Biochemist: The target is a pyrophosphatase from Micrococcales, possibly just one domain of it, and the binder is a 72-residue minibinder.

Target: MELHAVGEAVESVSRTYAAKFDLQRTDEWFMLKLQEEVGELTQAFVDLNGMGRDRGLSGDEKREAFANECADVLAHLLLLARSQGVDLPAAVEAKWLRCGTAPTTDTGFARQPH

Starting binder: SEEEERKALIAKYMKEYNRLMRKLARKIAKFGGNEEDKDEIEDLQDQAEKVRKKMRKPVFGEDDDDEEARHF

Here is the predicted structure of the unmutated complex.
């Protein structure tokens, strides 16, 4: 599934959710949700890697929780970017994937941003 | 105005949350495997969650601490 298609699907789900709960998806809402999901991802990482207290999850449950939080972070990043008019594939191309004037034989690797 | 004050309060809490999350990330990166490190990580997570909970009313509206609503 391409990134634009994922963004459109997530937007549709988010609008349905917001209508169901009578939520206003303000600029602050989009930013806070992303911050919250990064926090949840961090907790899932800590749990998965044994860096925190035991919360009673099995190894399989920890892996599933981590994957779910990855999905939540991606979804909320896509929502925030869409709300601000950011074209994420174009931004990624410009920032991470641009080869500059490097020879074609050197195109196997993207330059890393600072 | 009230809206400007609300937005300033939200920005203040977002800044504090981000500060705690950066501190948490540094502690995770320096994790030594001992119980003191685990306790410190848990304490930072608890502090960040408290700030997040304080933000929910001005950002999401009243009564937005419903457990079901937190999944999205």
């Amino acid at each position: 599934m391409e990134l634009h298609a994922v963004g459109e699907a997530v937007e549709s789900v988010s609008r349905t959710y917001a209508a169901k709960f009578d939520l206003q998806r303000t600029d602050e809402w989009f930013m806070l949700k992303l911050q919250e999901e990064v926090g949840e991802l961090t907790q899932a990482f800590v749990d998965l890697n044994g860096m925190g207290r035991d919360r009673g999850l099995s190894g399989d449950e920890k892996r599933e929780a981590f994957a779910n939080e990855c999905a939540d972070v991606l979804a909320h990043l896509l929502l925030l970017a869409r709300s601000q008019g950011v074209d994420l594939p174009a931004a990624v191309e410009a920032k991470w994937l641009r080869c500059g004037t490097a020879p074609t034989t050197d195109t196997g690797f993207a330059r890393q941003p600072h | 105005s009230e809206e400007e004050e609300r937005k300033a309060l939200i920005a203040k809490y977002m800044k504090e949350y981000n500060r705690l999350m950066r501190k948490l990330a540094r502690k995770i990166a320096k994790f030594g495997g001992n119980e003191e490190d685990k306790d410190e990580i848990e304490d930072l997570q608890d502090q960040a969650e408290k700030v997040r909970k304080k933000m929910r009313k001005p950002v999401f509206g009243e009564d937005d601490d419903d457990e079901e609503a937190r999944h999205f």

How does the design sit?

Structural biologist: Two binder helices lie along a mostly helical stretch of the target. At one end, binder Val59 and Phe60 rest on target Trp29 and Leu32. At the other, binder Ile28, Phe31 and Lys38 gather around target Met51, while binder Glu42 pairs with target Arg55. All structures and changes in binding here come from a predictive model's assessment of each variant, not from measurement.

Biochemist: What happens with Lys7 to Tyr and Glu42 to Asp in the binder?

Structural biologist: The mutant is predicted to be tolerated, with no real change. Either residue at position 7 only grazes target Glu28. The shorter Asp42 loses the salt bridge to target Arg55 but keeps a hydrogen bond to the backbone of target Arg53, whose side chain now pairs with binder Asp46. That may compensate. We keep the starting design.

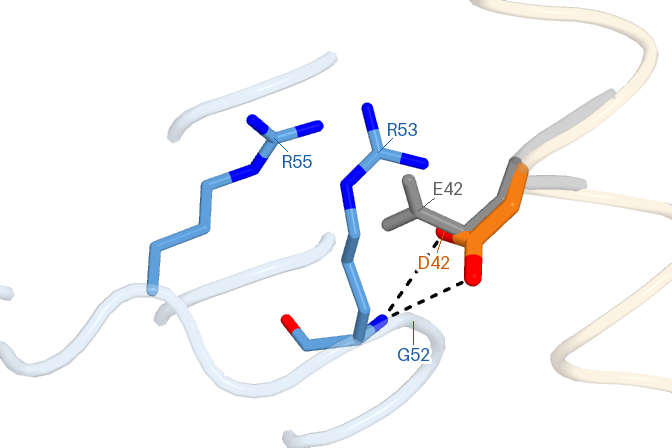
Glu42 to Asp beside target Gly52, Arg53 and Arg55, with the old side chain gray, the new one orange and target residues blue. These views use one predicted model apiece and draw its polar contacts as dashes; a bond that most other predictions lack is treated as absent in the text.

Biochemist: And Tyr17 to Asn with Asp66 to Asn?

Structural biologist: The modelled interaction gets much stronger. Binder Tyr17 lay against target Gln35 and hydrogen-bonded to its backbone, whereas Asn17 hardly reaches it. Position 66 has no lasting contact either way. Elsewhere, binder Gln45 gains a hydrogen bond to the backbone of target Gln43, and binder Arg52 meets target Gln35. Perhaps removing the ring lets the helices settle, but the two edits can't be separated. This becomes the best design so far.

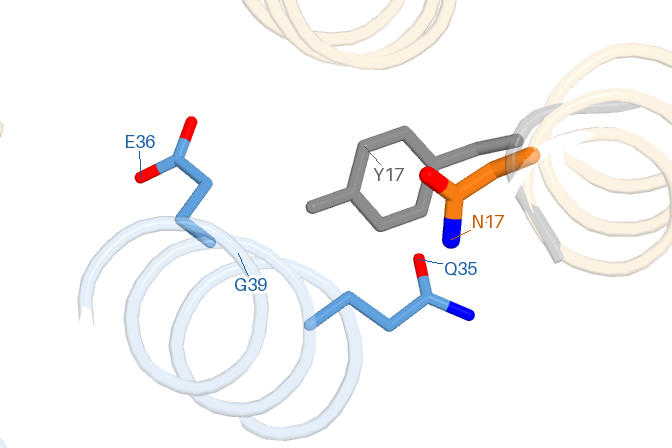
Tyr17 to Asn with target Gln35, Glu36 and Gly39.

Biochemist: From there, what about Met55 to Pro and Ala69 to His?

Structural biologist: Predicted affinity is far lower. Pro55 still touches target Leu32, as methionine did, and position 69 stays off the target. However, binder Val59 loses target Glu28 and Trp29. Proline lacks the backbone hydrogen a helix needs, so it may distort this part of the second helix.

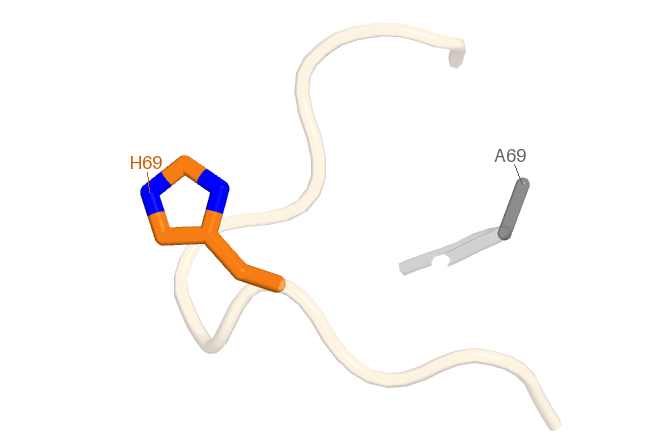
Ala69 to His, with the old binder laid onto the new pose and no target residue near enough to draw.

Biochemist: Leu24 to Phe with Gln45 to Glu?

Structural biologist: That pair is predicted to be very damaging. Phe24 keeps target Thr42 and adds Val46. Glu45 gains a salt bridge to target Arg53, but puts a negative charge near target Asp47, and binder Glu42 loses its backbone bond to that arginine. Repulsion or crowding could outweigh the new contacts.

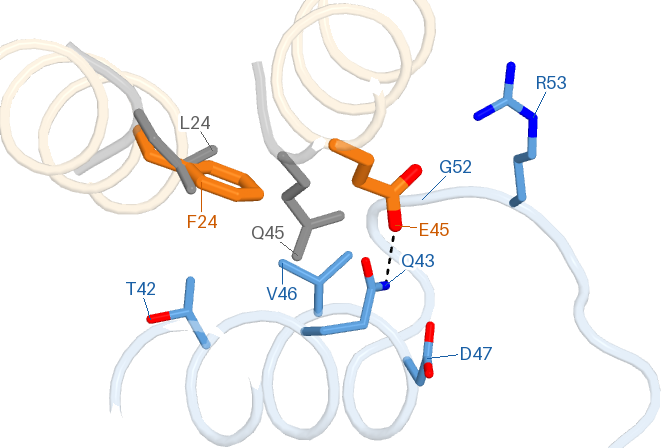
Gln45 to Glu and Leu24 to Phe with target Thr42, Gln43, Val46, Asp47 and Arg53.

Biochemist: How about Arg6 to Ile, Arg52 to Tyr and Arg70 to Pro?

Structural biologist: The modelled interaction gets much weaker, and the binder shifts position. Ile6 gives up a faint contact with target Glu28, Tyr52 hydrogen-bonds to target Glu36 but leaves Gln35, and Pro70 lands on target Tyr17. All three arginines lay near target glutamates, so losing their positive charge is a plausible cause.

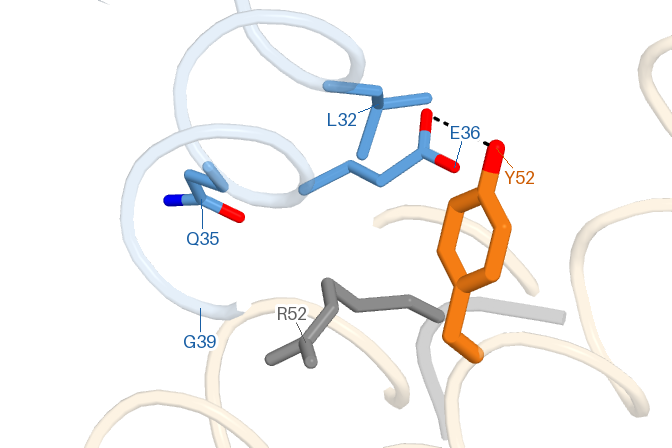
Arg52 to Tyr with target Leu32, Gln35, Glu36 and Gly39.

Biochemist: What do Gln45 to Tyr and Val59 to His do?

Structural biologist: They are predicted to be severely harmful together. Binder Gln45 held target Gln43, and binder Val59 nestled against target Glu28, Trp29 and Leu32. The larger rings may not fit, but the mutant's placement is too uncertain to interpret new contacts.

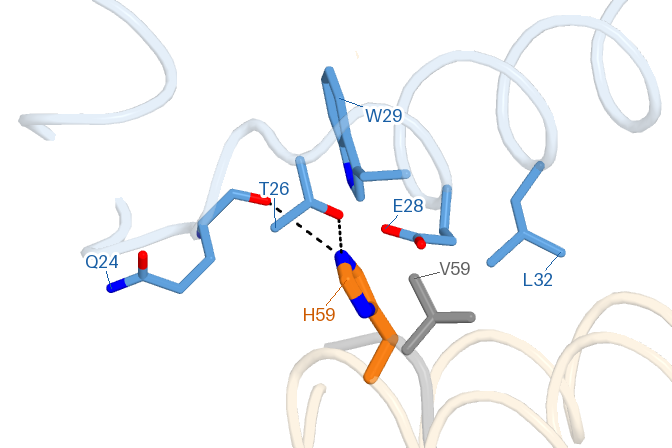
Val59 to His with target Gln24, Thr26, Glu28, Trp29 and Leu32.

Biochemist: And Ile10 to Lys with Arg52 to Lys?

Structural biologist: Predicted affinity is much lower. Lys10 keeps target Glu28 and adds Leu32, while Lys52 trades target Gln35 for a salt bridge to Glu40. Binder Gln45 loses its backbone bond to target Gln43. Lysine may pack less well than branched isoleucine or arginine's flat tip, though the contacts don't clearly explain so large a drop.

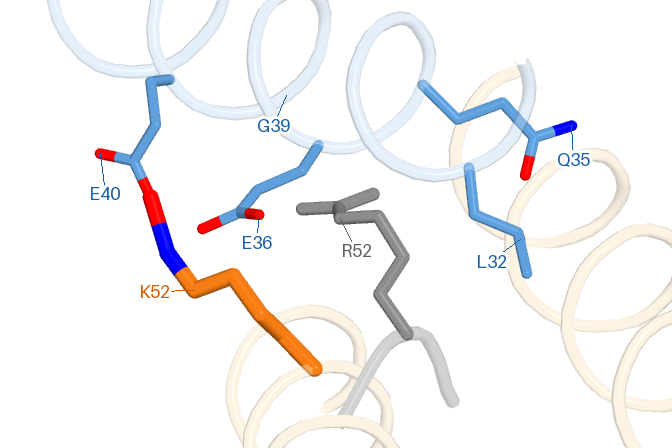
Arg52 to Lys with target Gln35, Glu36 and Glu40.

Biochemist: What about Phe60 to Leu, Asp63 to Leu and Ala69 to Val?

Structural biologist: The combination is predicted to be advantageous. Leu60 touches target Leu23 and Trp29 more lightly than phenylalanine did. But positions 63 and 69, previously without stable partners, now reach the target: Leu63 meets its Leu23, and Val69 its Phe21. Covering those hydrophobic side chains probably helps. All three edits go into the best design so far.

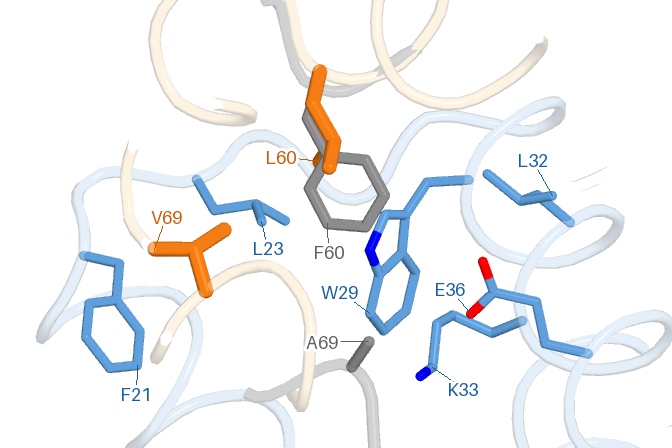
Phe60 to Leu and Ala69 to Val with target Phe21, Leu23 and Trp29.

Biochemist: On that background, Gln45 to Leu and Asp64 to Ala?

Structural biologist: The modelled interaction gets stronger. Binder Gln45 contacted only target Gln43. Leucine gives up the hydrogen bond but spans target Thr42, Gln43 and Val46, whose carbon-rich surfaces should suit it. Position 64 remains clear of the target, though an indirect effect is possible, and binder Leu60 settles onto target Trp29. We carry both edits forward in the best design so far.

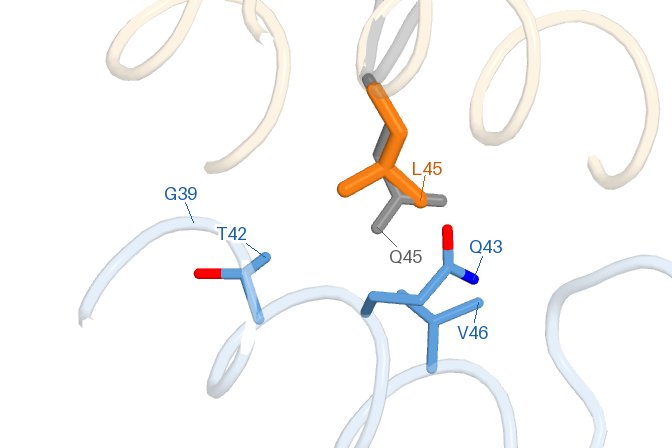
Gln45 to Leu with target Gly39, Thr42, Gln43 and Val46.

Biochemist: Met21 to Val with Arg56 to Phe?

Structural biologist: This mutant is predicted to be harmful. Valine no longer reaches target Thr42 as binder Met21 did. Phe56 lies against target Leu32 and Glu36 and removes a like charge near target Lys33, but sacrifices the salt bridge to Glu36. Either loss could matter.

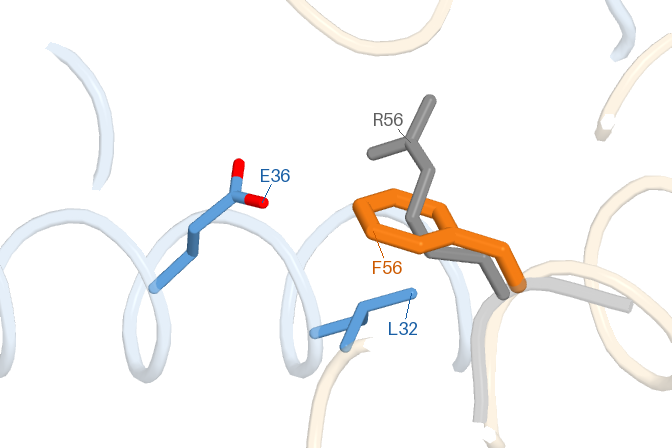
Arg56 to Phe with target Leu32 and Glu36.

Biochemist: How do Lys38 to Gly, Val59 to Phe and Val69 to Leu fare?

Structural biologist: Predicted affinity ends up far lower. Gly38 loses most of lysine's contact with target Met51 and Gly52, and glycine tends to loosen helices. Phe59 keeps valine's partners. Leu69 adds target Leu23 to its contact with Phe21, but binder Leu63 loses that same leucine, suggesting the larger side chains rearrange the patch.

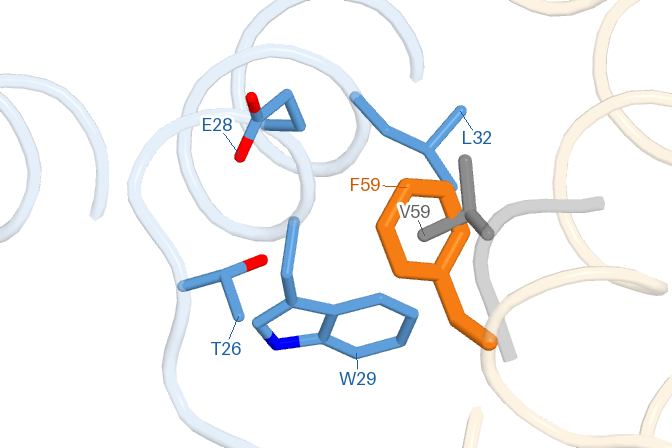
Val59 to Phe with target Thr26, Glu28, Trp29 and Leu32.

Biochemist: What about Glu42 to Asp, now with Leu60 to Ile?

Structural biologist: These are predicted to be harmless, with no gain. Asp42 lets go of target Gln43 and Arg55, but retains both the backbone bond and the salt bridge to target Arg53, and avoids the like charge of target Asp47. Ile60 keeps target Leu23 while losing Trp29. We stay with the best design so far.

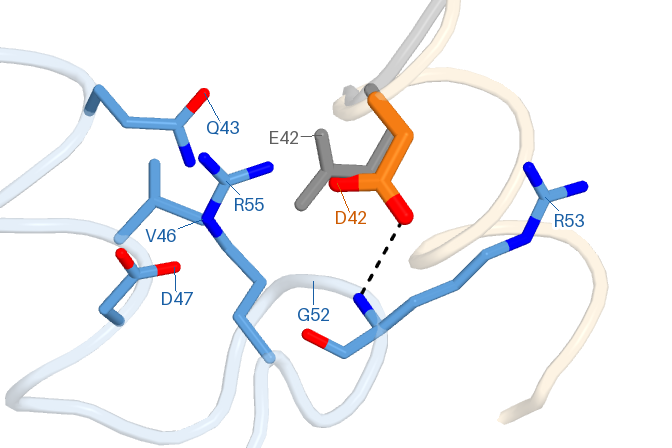
Glu42 to Asp with target Gln43, Asp47, Arg53 and Arg55.

Biochemist: Phe31 to Trp and Arg56 to Pro?

Structural biologist: The modelled interaction becomes far weaker. Trp31 rests on target Met51 just as phenylalanine did. Pro56 loses the salt bridge to target Glu36, and nearby binder Val59 and Leu60 shed contacts. I suspect the proline disturbs the helix, although tryptophan isn't cleared.

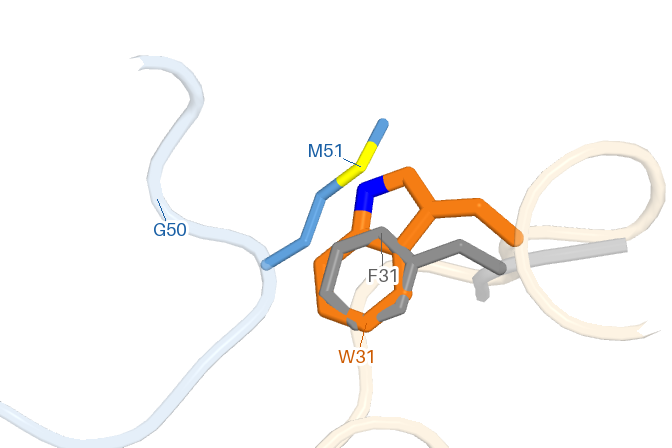
Phe31 to Trp with target Gly50 and Met51.

Biochemist: And Lys38 to Tyr with Val59 to Glu?

Structural biologist: They are predicted to be highly damaging. Tyr38 keeps lysine's partners and adds a bond to the backbone of target Gly50, but binder Glu42 loses its backbone bond to target Arg53. Glu59 hydrogen-bonds to target Thr26, yet leaves Leu32 and sits near the like charge of Glu28. Both ends of the interface may suffer.

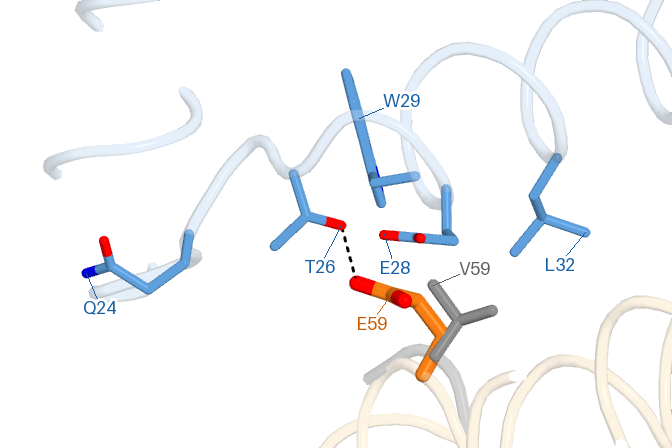
Val59 to Glu with target Thr26, Glu28, Trp29 and Leu32.

Biochemist: What happens with Glu42 to Gln and Val59 to Asn?

Structural biologist: Predicted affinity is sharply lower. Gln42 still bonds to target Gln43, but loses both salt bridges and the backbone bond to target Arg53. Asn59 bonds to the backbone of target Trp29, but of valine's packing partners it keeps only Leu32. A polar amide seems a poor substitute on that hydrophobic surface.

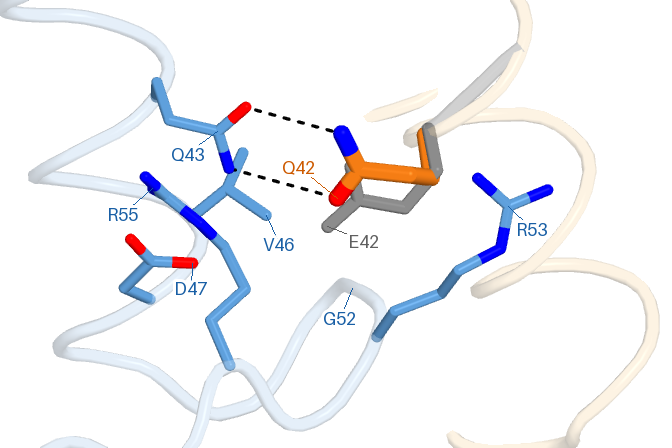
Glu42 to Gln with target Gln43, Asp47, Arg53 and Arg55.

Biochemist: Glu42 to Thr with Glu49 to Ile?

Structural biologist: Predicted affinity is essentially unchanged, so neither edit is kept. Thr42 forms no salt bridges but preserves the backbone bond to target Arg53, which now pairs with binder Asp39 and Asp43. Ile49 removes a like charge near target Glu40 and scarcely touches it. Position 42 apparently can do without charge, at least in this setting.

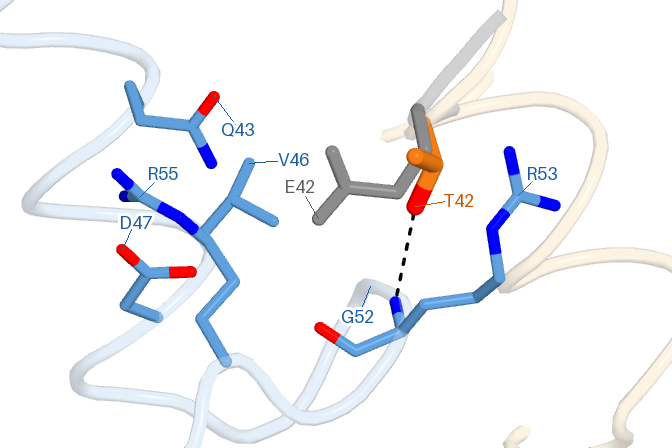
Glu42 to Thr with target Gln43, Asp47, Arg53 and Arg55.

Biochemist: How about Glu4 to Ala and Leu9 to Lys?

Structural biologist: The pair is predicted to be tolerated, making no real difference. Neither position in the binder's first helix engages the target before or after, which fits. The edits aren't retained.

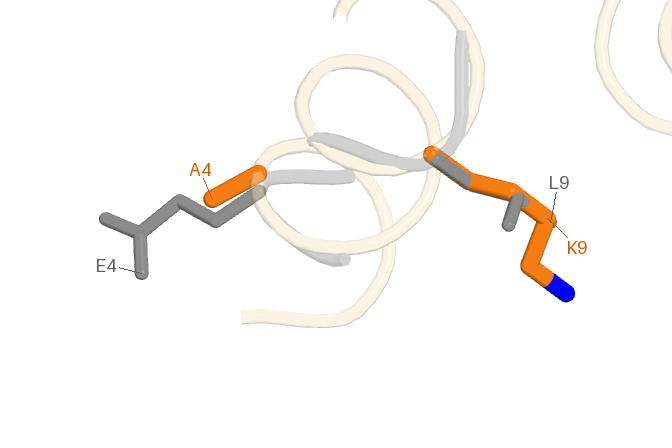
Glu4 to Ala and Leu9 to Lys, with no target residue near enough to draw.

Biochemist: Phe31 to Val and Asn66 to Gln?

Structural biologist: The modelled interaction gets weaker. Val31 still meets target Met51, but presumably covers it less well than a ring. Gln66 also loses asparagine's glancing contact with target Phe21.

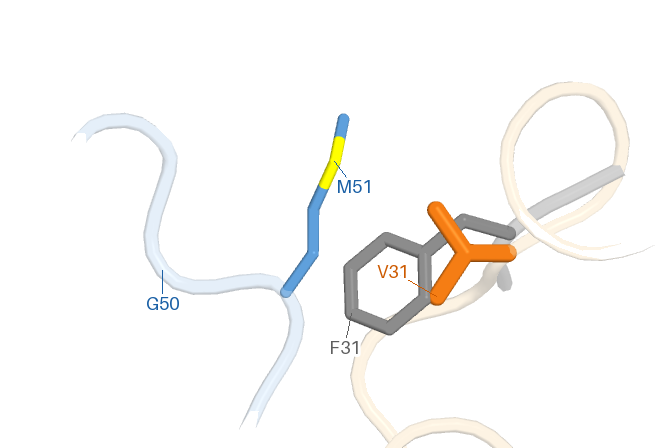
Phe31 to Val with target Gly50 and Met51.

Biochemist: And Glu42 to Ile with Leu63 to Pro?

Structural biologist: That mutant is predicted to be very harmful. Ile42 still lies against target Gly52 and Arg53, but loses glutamate's hydrogen bonds and salt bridges. Pro63 moves from target Leu23 to Phe21, and binder Arg6 loses its salt bridge to target Glu28. Either edit could be responsible.

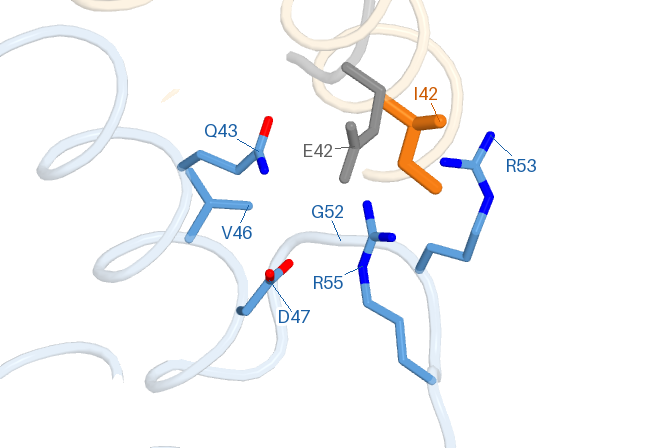
Glu42 to Ile with target Gly52, Arg53 and Arg55.

Biochemist: Which design is best overall?

Structural biologist: The one carrying Asn17, Leu45, Leu60, Leu63, Ala64, Asn66 and Val69. Its predicted affinity is far higher than the start's, and its interface is modelled with confidence.

Final binder: SEEEERKALIAKYMKENNRLMRKLARKIAKFGGNEEDKDEIEDLLDQAEKVRKKMRKPVLGELADNEEVRHF

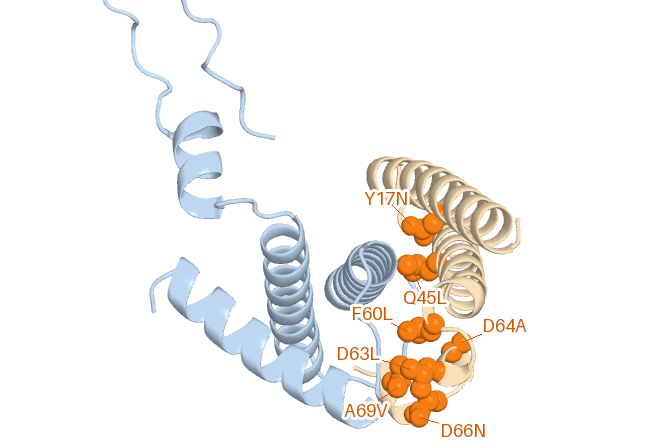
The whole final complex, with the target pale blue, the binder pale orange and side chains that differ from the start as orange spheres.

Biochemist: So what does this target want from a binder?

Structural biologist: Edits came in groups, so single-position preferences are inferences. The predictions favor hydrophobic cover: binder Val59 on target Trp29 and Leu32, binder Leu60, Leu63 and Val69 around target Phe21 and Leu23, binder Met21 and Leu45 at target Thr42, and binder Phe31 and the stem of Lys38 on target Met51.

They also favor binder Arg52 and Arg56 near target Glu36, and asparagine over tyrosine at binder position 17. Binder position 42 can be Glu, Asp or Thr, all of which keep the bond to the backbone of target Arg53.

They disfavor proline in the binder's second helix, bulky or polar replacements for its Val59, and Glu or Tyr at its position 45. New polar contacts are no assurance of better predicted binding when the packing around them is lost.